# Varying a minibinder against an Rrf2 family regulator

A lone histidine sits beside a glutamate at the end of a helix in the target, an Rrf2 family transcriptional regulator from the Parcubacteria group. It belongs to a site of mixed acidic and hydrophobic side chains, against which a 63-residue minibinder was modelled.

Target sequence: MLNKKLDYGLVLVESLKASNGAYLDAKKIAGEHSLPPSYMEKVAQELKQAGWLDSRRGLGGGYKLVKAEASAADVINFFERPFDVCPINRIVKK

Starting binder sequence: MEEYVQMFKKADEKTLRRELPIRAARLERAVEKYKNGLISFEELDKQAFLYLAVRRAIQEKNQ

Modelled complex:
Amino acid sequence: MLNKKLDYGLVLVESLKASNGAYLDAKKIAGEHSLPPSYMEKVAQELKQAGWLDSRRGLGGGYKLVKAEASAADVINFFERPFDVCPINRIVKK
Amino acid sequence: MEEYVQMFKKADEKTLRRELPIRAARLERAVEKYKNGLISFEELDKQAFLYLAVRRAIQEKNQ
């Protein structure tokens, strides 16, 4: 079975890439794919903490992708690494 | 890559929903192979793209 966070992360990042810089509601994206909305919000927060997303509150708010290049394989590397390869190892990259 | 999107857009929703778990399983296997150094970043990205293309095609059938 495909990893749950990976599945949600792939859907979220793909949707945000297609938005051309618009803020999208993570719960709405989840609903469009028949995925639990609260878990998608958790995934969005993890990506935001890693510097991939920006967020905005209020009507028309949500998340947008601010990472310059975020391929599907980059998403896989992010979520397949939390327990085997700590994301902190990437923070000091120059 | 547009070719894959067009192929899945032509399939009916029943076919796509049968394809989705197949693509998910192939992607899961590709992730394992990539972690073990058996396939390239680009091959992993291709498998992930195919999975997402099926999901997008289903989404578009449901508007």
């Amino acid at each position: 079975m495909l990893n749950k966070k990976l599945d949600y992360g792939l859907v979220l990042v793909e949707s945000l890439k297609a938005s051309n810089g618009a803020y999208l509601d993570a719960k709405k994206i989840a609903g469009e794919h028949s995925l639990p909305p609260s878990y998608m919000e958790k995934v969005a927060q993890e990506l935001k903490q890693a510097g991939w997303l920006d967020s905005r509150r209020g009507l028309g708010g949500g998340y947008k992708l601010v990472k310059a290049e975020a391929s599907a394989a980059d998403v896989i590397n992010f979520f397949e690494r939390p327990f085997d390869v700590c994301p902190i190892n990437r923070i000091v990259k120059k | 890559m547009e070719e894959y999107v067009q192929m899945f857009k032509k399939a009916d929703e029943k076919t796509l929903r049968r394809e989705l778990p197949i693509r998910a399983a192939r992607l899961e296997r590709a992730v394992e192979k990539y972690k073990n150094g058996l396939i390239s970043f680009e091959e992993l990205d291709k498998q992930a793209f195919l999975y997402l293309a099926v999901r997008r095609a289903i989404q578009e059938k449901n508007q």

All structures and changes in binding described here were computed by prediction, and none was measured in the lab.

In the starting model, binder helix 2 lay against the target's N-terminus and its Ile76, Asn77 and Glu80. Binder helix 3 ran from target Ala73, past Asp7 and Glu14, to the histidine, His33. Each round altered the parent, meaning the best design so far, and a change was carried forward only if the variant scored above it.

## Round 1: Y51K

Y51K, in helix 3, was predicted to impair binding severely. Binder Tyr51 had rested against target Leu2 and Asp7 and hydrogen-bonded to the latter, whereas the lysine variant could not be placed with confidence. Although lysine can pair with aspartate, its flexible chain was probably a poor substitute for the ring's broad surface.

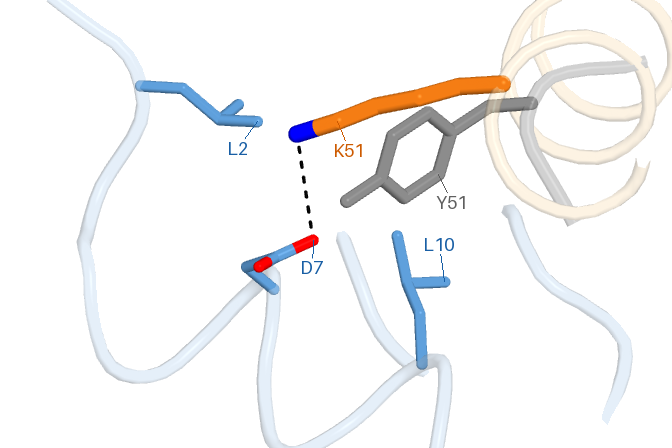
Y51K near target Leu2, Asp7 and Leu10, with the old side chain in gray, the new one in orange and target residues in blue. Each close-up shows one of several predicted models, with close polar atoms joined by dashes; the description keeps to bonds found in a majority of the models.

## Round 2: A24L

With A24L in helix 2, the design scored about level with the parent. Binder Ala24 had only grazed target Leu2, and leucine reached it fully. However, binder Leu27 and Tyr51 lost their packing on that residue, and binder Arg55 lost its salt bridge to target Asp7, so gains and losses may have cancelled.

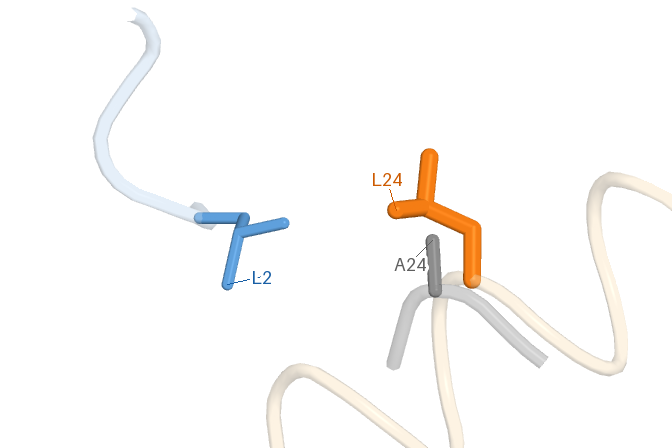
A24L beside target Leu2.

## Round 3: R56N

R56N made a far poorer predicted binder. Arg56, on binder helix 3, had formed a salt bridge with target Glu14, and the variant gave no reliable complex. Asparagine is short and neutral, so it presumably lacked both the reach and the charge for that pairing.

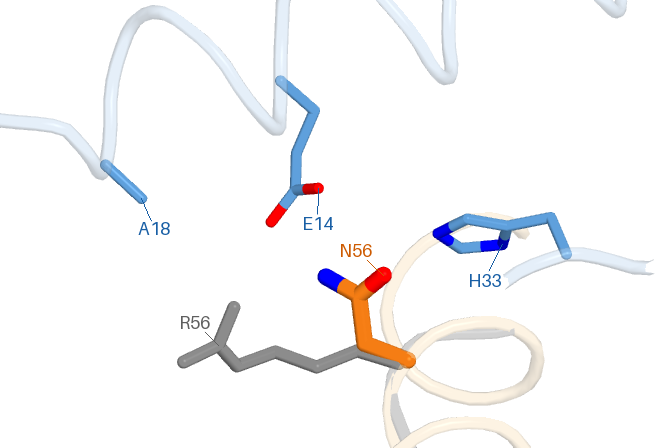
R56N laid onto the parent's pose, with target Glu14, Ala18 and His33.

## Round 4: Q59V

The modelled interaction got much stronger with Q59V, and this variant became the parent. Late in binder helix 3, Gln59 had hydrogen-bonded to target Glu32 and His33. Valine gave up those bonds and packed against both residues, while new hydrogen bonds joined binder Arg55 to target His33 and binder Arg56 to target Ser15. Exposed hydrogen bonds compete with water, so a compact nonpolar contact that let the arginines settle may have been worth more.

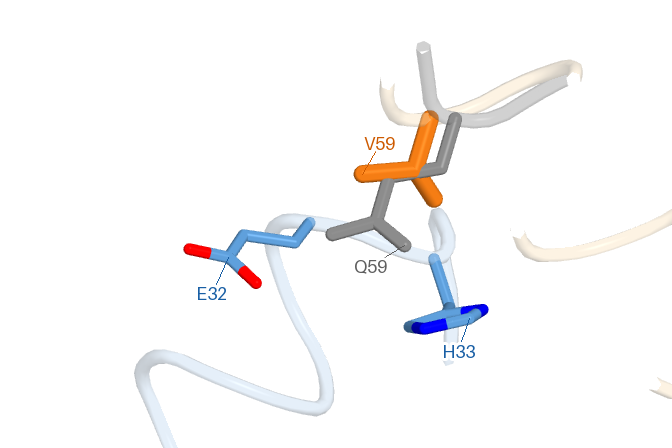
Q59V next to target Glu32 and His33.

## Round 5: L44F/A48W

The helix 3 pair L44F/A48W scored far below the new parent. Binder Leu44 had sat against target Ala73 and Ile76, and binder Ala48 had lightly touched target Ala72 and Ile76. With both enlarged, the binder's placement became uncertain. Crowding is a plausible cause, though the pair does not reveal each ring's share.

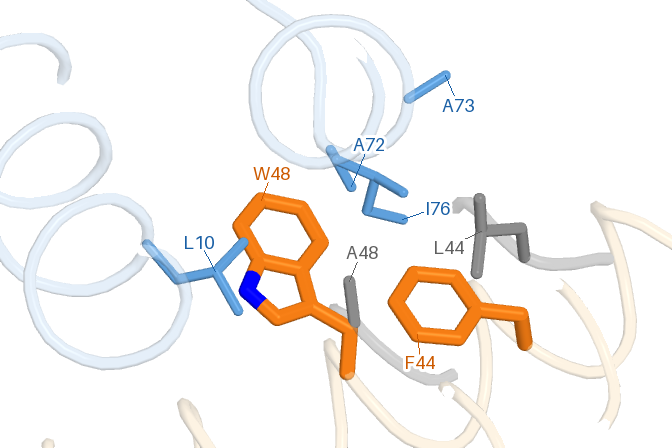
L44F/A48W among target Leu10, Ala72, Ala73 and Ile76.

## Round 6: V59E

V59E weakened the modelled interaction sharply. Binder Val59 had leaned on target Glu32 and His33, but no dependable arrangement emerged with glutamate. The change probably traded useful nonpolar packing for repulsion from target Glu32.

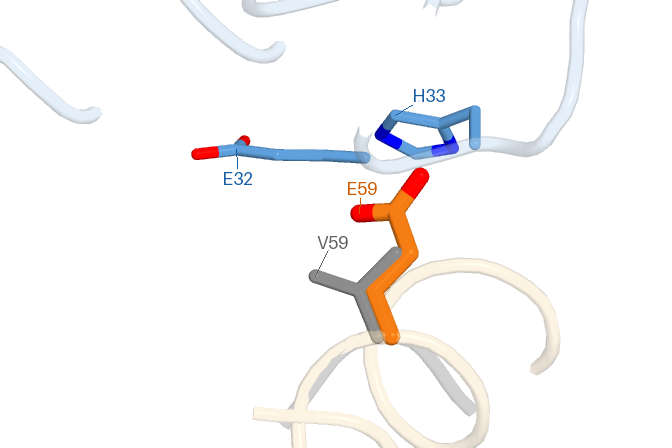
V59E superimposed on the parent's pose, beside target Glu32 and His33.

## Round 7: A48I/R55G

Together, A48I/R55G were predicted to impair binding greatly. On binder helix 3, Ala48 had made little contact, while Arg55 had stretched across target Val11, His33 and Leu35, hydrogen-bonding to the histidine's backbone and side chain. The variant had no convincing fit. Glycine removes that whole side chain and tends to loosen helices, but the added bulk at position 48 may also have mattered.

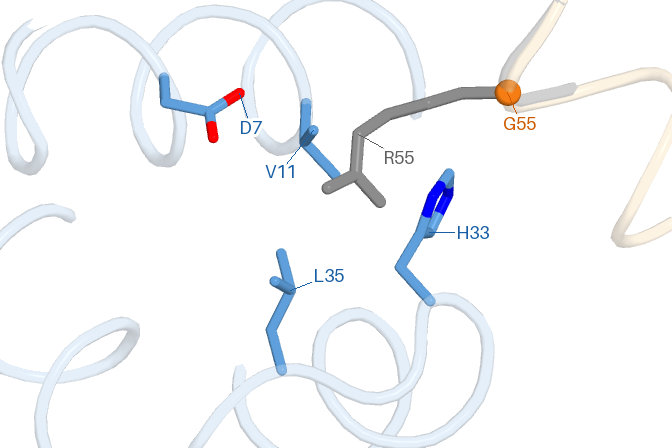
R55G laid onto the parent's pose, with target Asp7, Val11, His33 and Leu35.

## Round 8: L44W

L44W produced a much poorer predicted binder. Tryptophan kept the leucine's contacts with target Ala73 and Ile76 and extended to Leu6 and Ala72. Meanwhile, binder Asp45 lost its hydrogen bond to target Ala72 and its packing on Ala73, and binder Arg56 lost its bond to target Ser15. The large ring may have shifted helix 3, touching more of the target while fitting it less well.

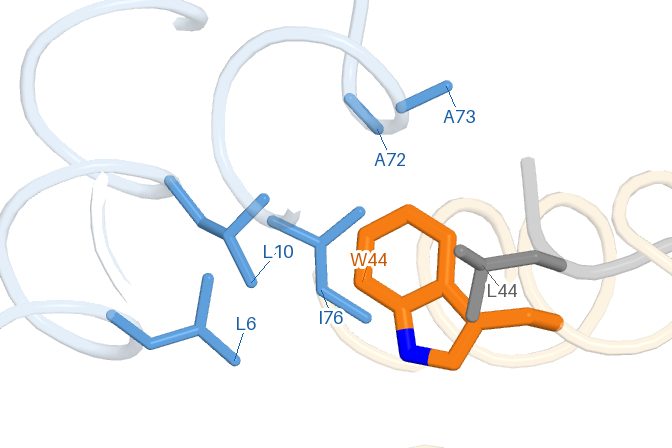
L44W amid target Leu6, Leu10, Ala72, Ala73 and Ile76.

## Round 9: D45V/R55A

The D45V/R55A variant scored far below the parent. Binder Asp45 had hydrogen-bonded to the backbone of target Ala72 and Ala73, which a valine side chain cannot do, and alanine is too short to cover target His33 as binder Arg55 had. No trustworthy complex was predicted. The resemblance to round 7 suggests that the arginine matters, although neither round changed it alone.

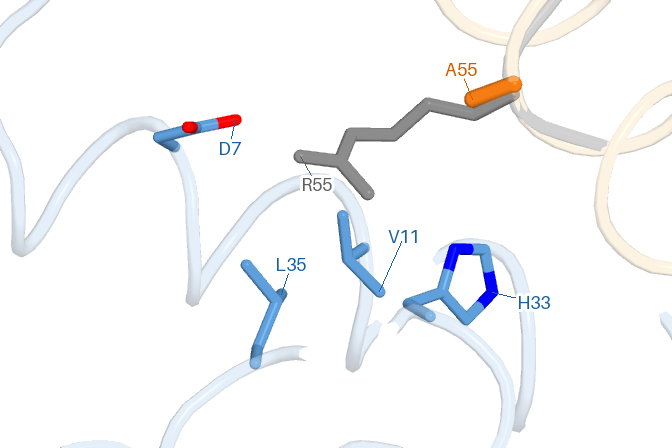
R55A overlaid on the parent's pose, near target Asp7, Val11, His33 and Leu35.

## Round 10: Y34N

Predicted binding was essentially unchanged by Y34N. Tyr34, on binder helix 2, had lain against target Asn77, which the shorter asparagine hardly reached, and binder Phe41 picked up a contact with target Ser71. The ring appeared dispensable, but with no gain the parent kept it.

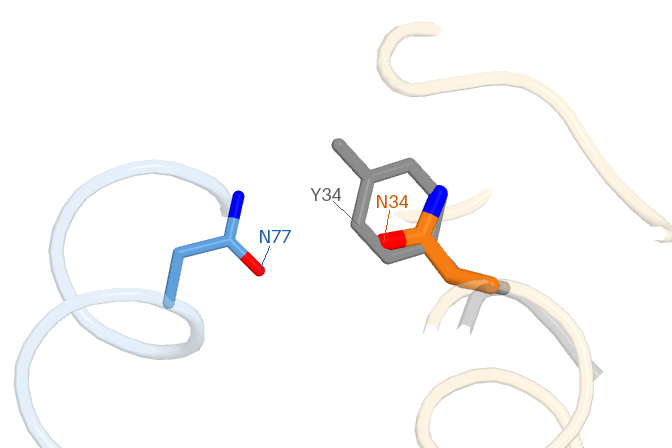
Y34N opposite target Asn77.

## Round 11: L52Y/R56Y

With L52Y/R56Y in helix 3, the modelled interaction got far weaker. Binder Leu52 had nestled among target Leu10, Val11 and Glu14, while binder Arg56 had bonded to target Glu14 and Ser15. The variant could not be positioned reliably. Excess bulk, the missing positive charge or both could be responsible.

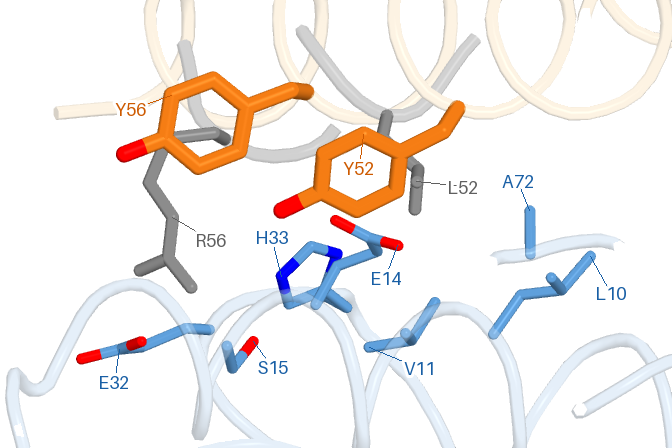
L52Y/R56Y with target residues including Leu10, Val11, Glu14 and Ser15.

## Round 12: F41E

F41E scored about the same as the parent and was not kept. Early in binder helix 3, Phe41 had covered target Ala73 and Asp74, and glutamate retained only the alanine contact. Tolerance of so different a side chain suggests an exposed position at the rim of the interface.

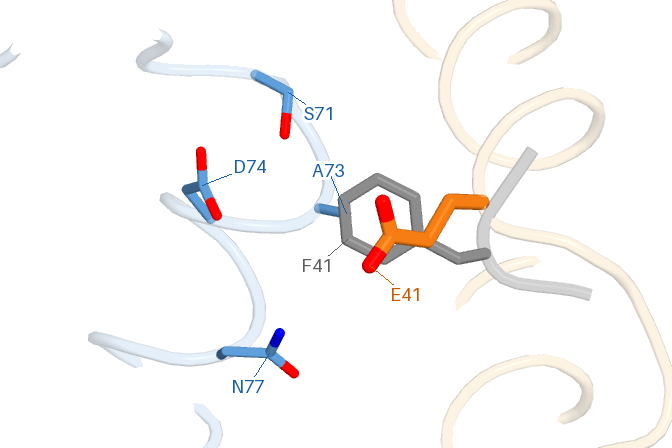
F41E near target Ser71, Ala73, Asp74 and Asn77.

## Round 13: R56Y/V59H

A much poorer predicted binder resulted from R56Y/V59H. Binder Tyr56 hydrogen-bonded to target Val11 and Ser15 and touched Glu14 and His33, and binder His59 kept the valine's packing partners. However, the salt bridge to target Glu14 was gone, as was the bond from binder Arg55 to the target His33 side chain. The new contacts apparently did not compensate, though neither change can be blamed alone.

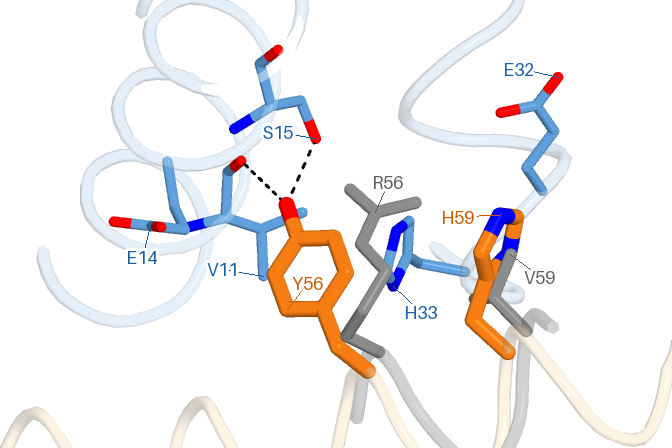
R56Y/V59H facing target Val11, Glu14, Ser15, Glu32 and His33.

## Round 14: L52Q

L52Q was predicted to impair binding heavily. Glutamine still touched target Glu14 and hydrogen-bonded to the backbone of Leu10, but it lost the leucine's packing on target Leu10 and Val11. Binder Arg56 also lost its bond to target Ser15. Because the two side chains are similar in size, the result points to a need for hydrophobicity here.

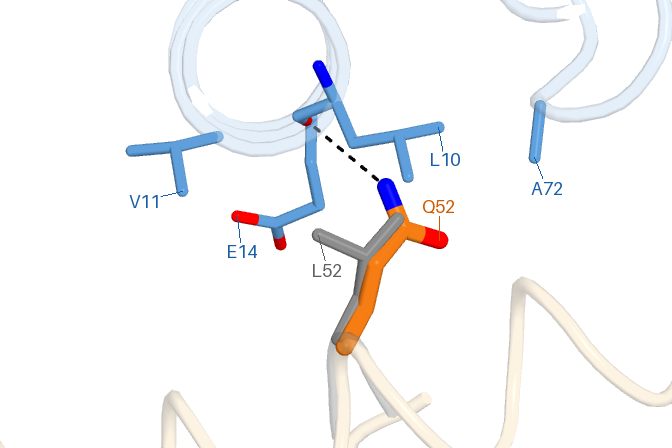
L52Q among target Leu10, Val11, Glu14 and Ala72.

## Round 15: L27E/L52F

The combination L27E/L52F scored far below the parent. Leu27, on binder helix 2, had contacted target Leu2, and binder Leu52 had fitted against target Leu10 and Val11. The variant's placement was too uncertain to interpret. A charge beside target Leu2 may have been costly, or phenylalanine may have been too bulky despite being hydrophobic.

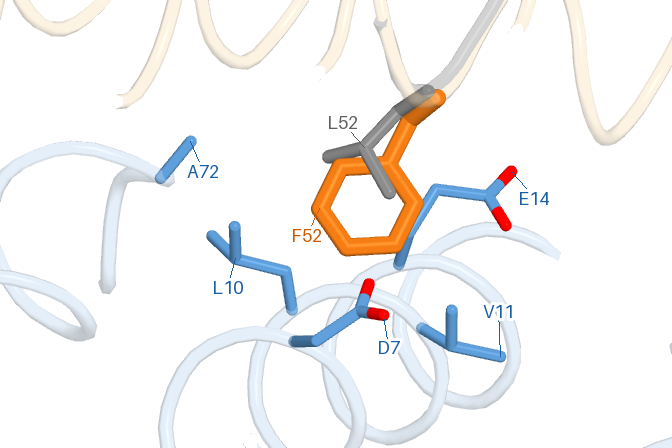
L52F laid onto the parent's pose, with target Asp7, Leu10, Val11, Glu14 and Ala72.

## Round 16: D45G

D45G left the modelled interaction about as strong as before and was not carried forward. Glycine lost the aspartate's hydrogen bonds to the backbone of target Ala72 and Ala73 and only brushed Ala73. Those bonds apparently added little. This casts more suspicion on R55A in round 9, although valine at position 45 could have had its own cost.

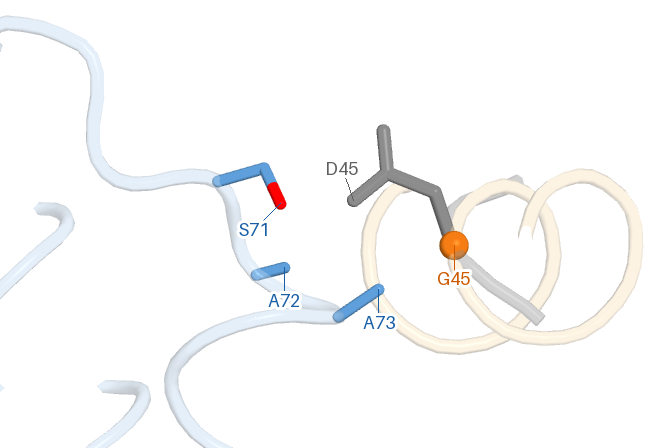
D45G beside target Ser71, Ala72 and Ala73.

## Round 17: V31S

V31S, in helix 2, made a poorer predicted binder. Binder Val31 had packed against target Ile76 and Glu80, whereas serine offered a hydrogen bond to Glu80 instead. As in round 14, a polar bond seemed not to repay the loss of nonpolar packing.

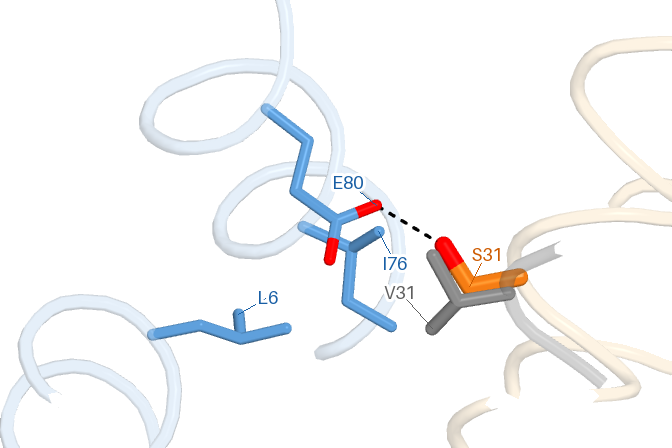
V31S near target Leu6, Ile76 and Glu80.

## Round 18: E28D/V31I

The helix 2 pair E28D/V31I was predicted to improve binding, and both changes entered the parent. Like the glutamate before it, binder Asp28 touched target Met1 and Leu2 and hydrogen-bonded to the Met1 backbone. Binder Ile31 kept the contacts with target Ile76 and Glu80 and also reached Leu6. Fuller hydrophobic packing would agree with round 17, but neither change was tested separately.

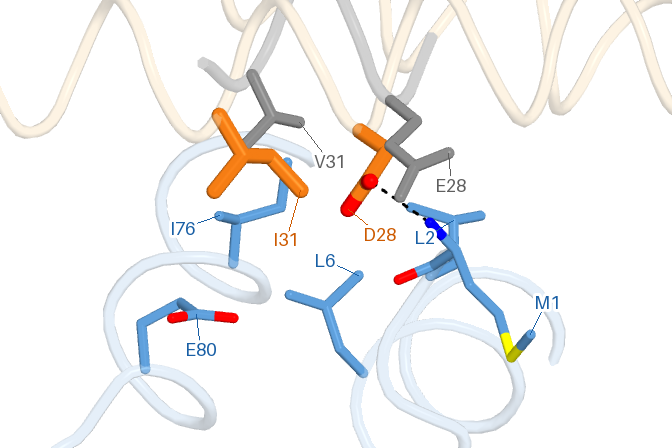
E28D/V31I with target Met1, Leu2, Leu6, Ile76 and Glu80.

## Round 19: F49N

F49N scored above the parent and was kept. Phe49, on binder helix 3, had made no consistent target contact, and asparagine only skimmed target Ala72. A salt bridge between binder Arg55 and target Asp7 was also lost. These contacts do not explain the gain.

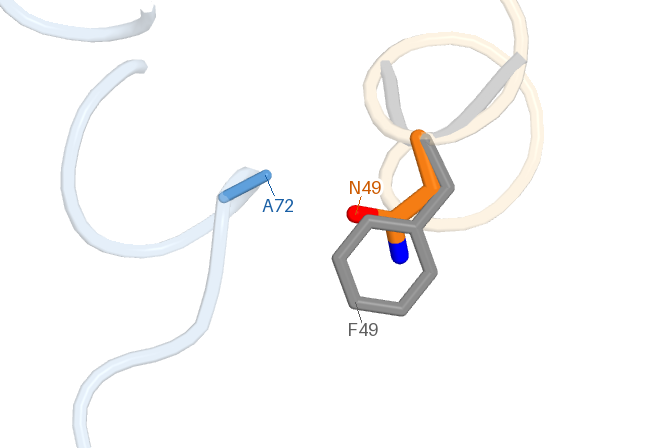
F49N beside target Ala72.

## The final design

The best design carried E28D/V31I/F49N/Q59V. It scored far above the start, and its interface was predicted with confidence.

Final binder sequence: MEEYVQMFKKADEKTLRRELPIRAARLDRAIEKYKNGLISFEELDKQANLYLAVRRAIVEKNQ

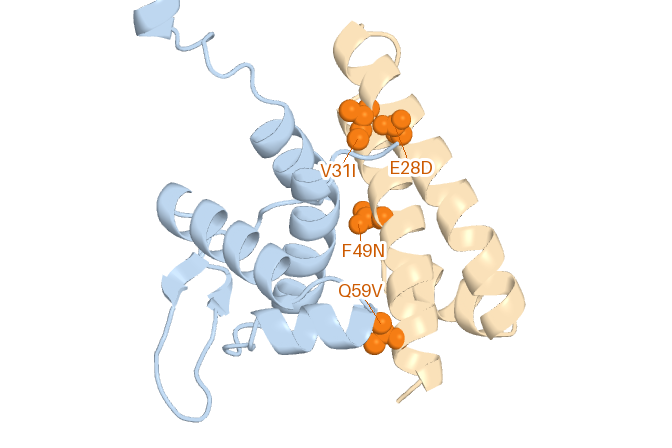
The whole final complex, with the target in pale blue, the binder in pale orange and side chains that differ from the start as orange spheres.

## What this target wants from a binder

The predictions favored aliphatic side chains of moderate size at the main packing positions. Binder Ile31 met target Leu6 and Ile76, binder Leu44 met target Ala73 and Ile76, and binder Leu52 met target Leu10 and Val11. Beside target Glu32 and His33, binder position 59 did much better with valine than with glutamine or glutamate.

Around that packing, the models preferred binder Tyr51 against target Leu2 and Asp7, and a long, positive Arg56 paired with target Glu14. Binder Arg55, lying across target His33, probably mattered too, although the evidence came only from paired changes. The same caution applies to binder Leu27 and Asp28 at the target's N-terminus. Binder positions 24, 34, 41 and 45 each tolerated a quite different side chain, and position 49 favored asparagine over phenylalanine for no clear structural reason.

The predictions argued against polar replacements at binder positions 31 and 52, an acid at 59, tryptophan at 44, and the loss of Tyr51 or Arg56. Less certainly, they discouraged extra bulk at 48 and 52. Overall, they favored snug nonpolar packing flanked by the tyrosine and the arginines, and they did not reward giving up that packing for a hydrogen bond.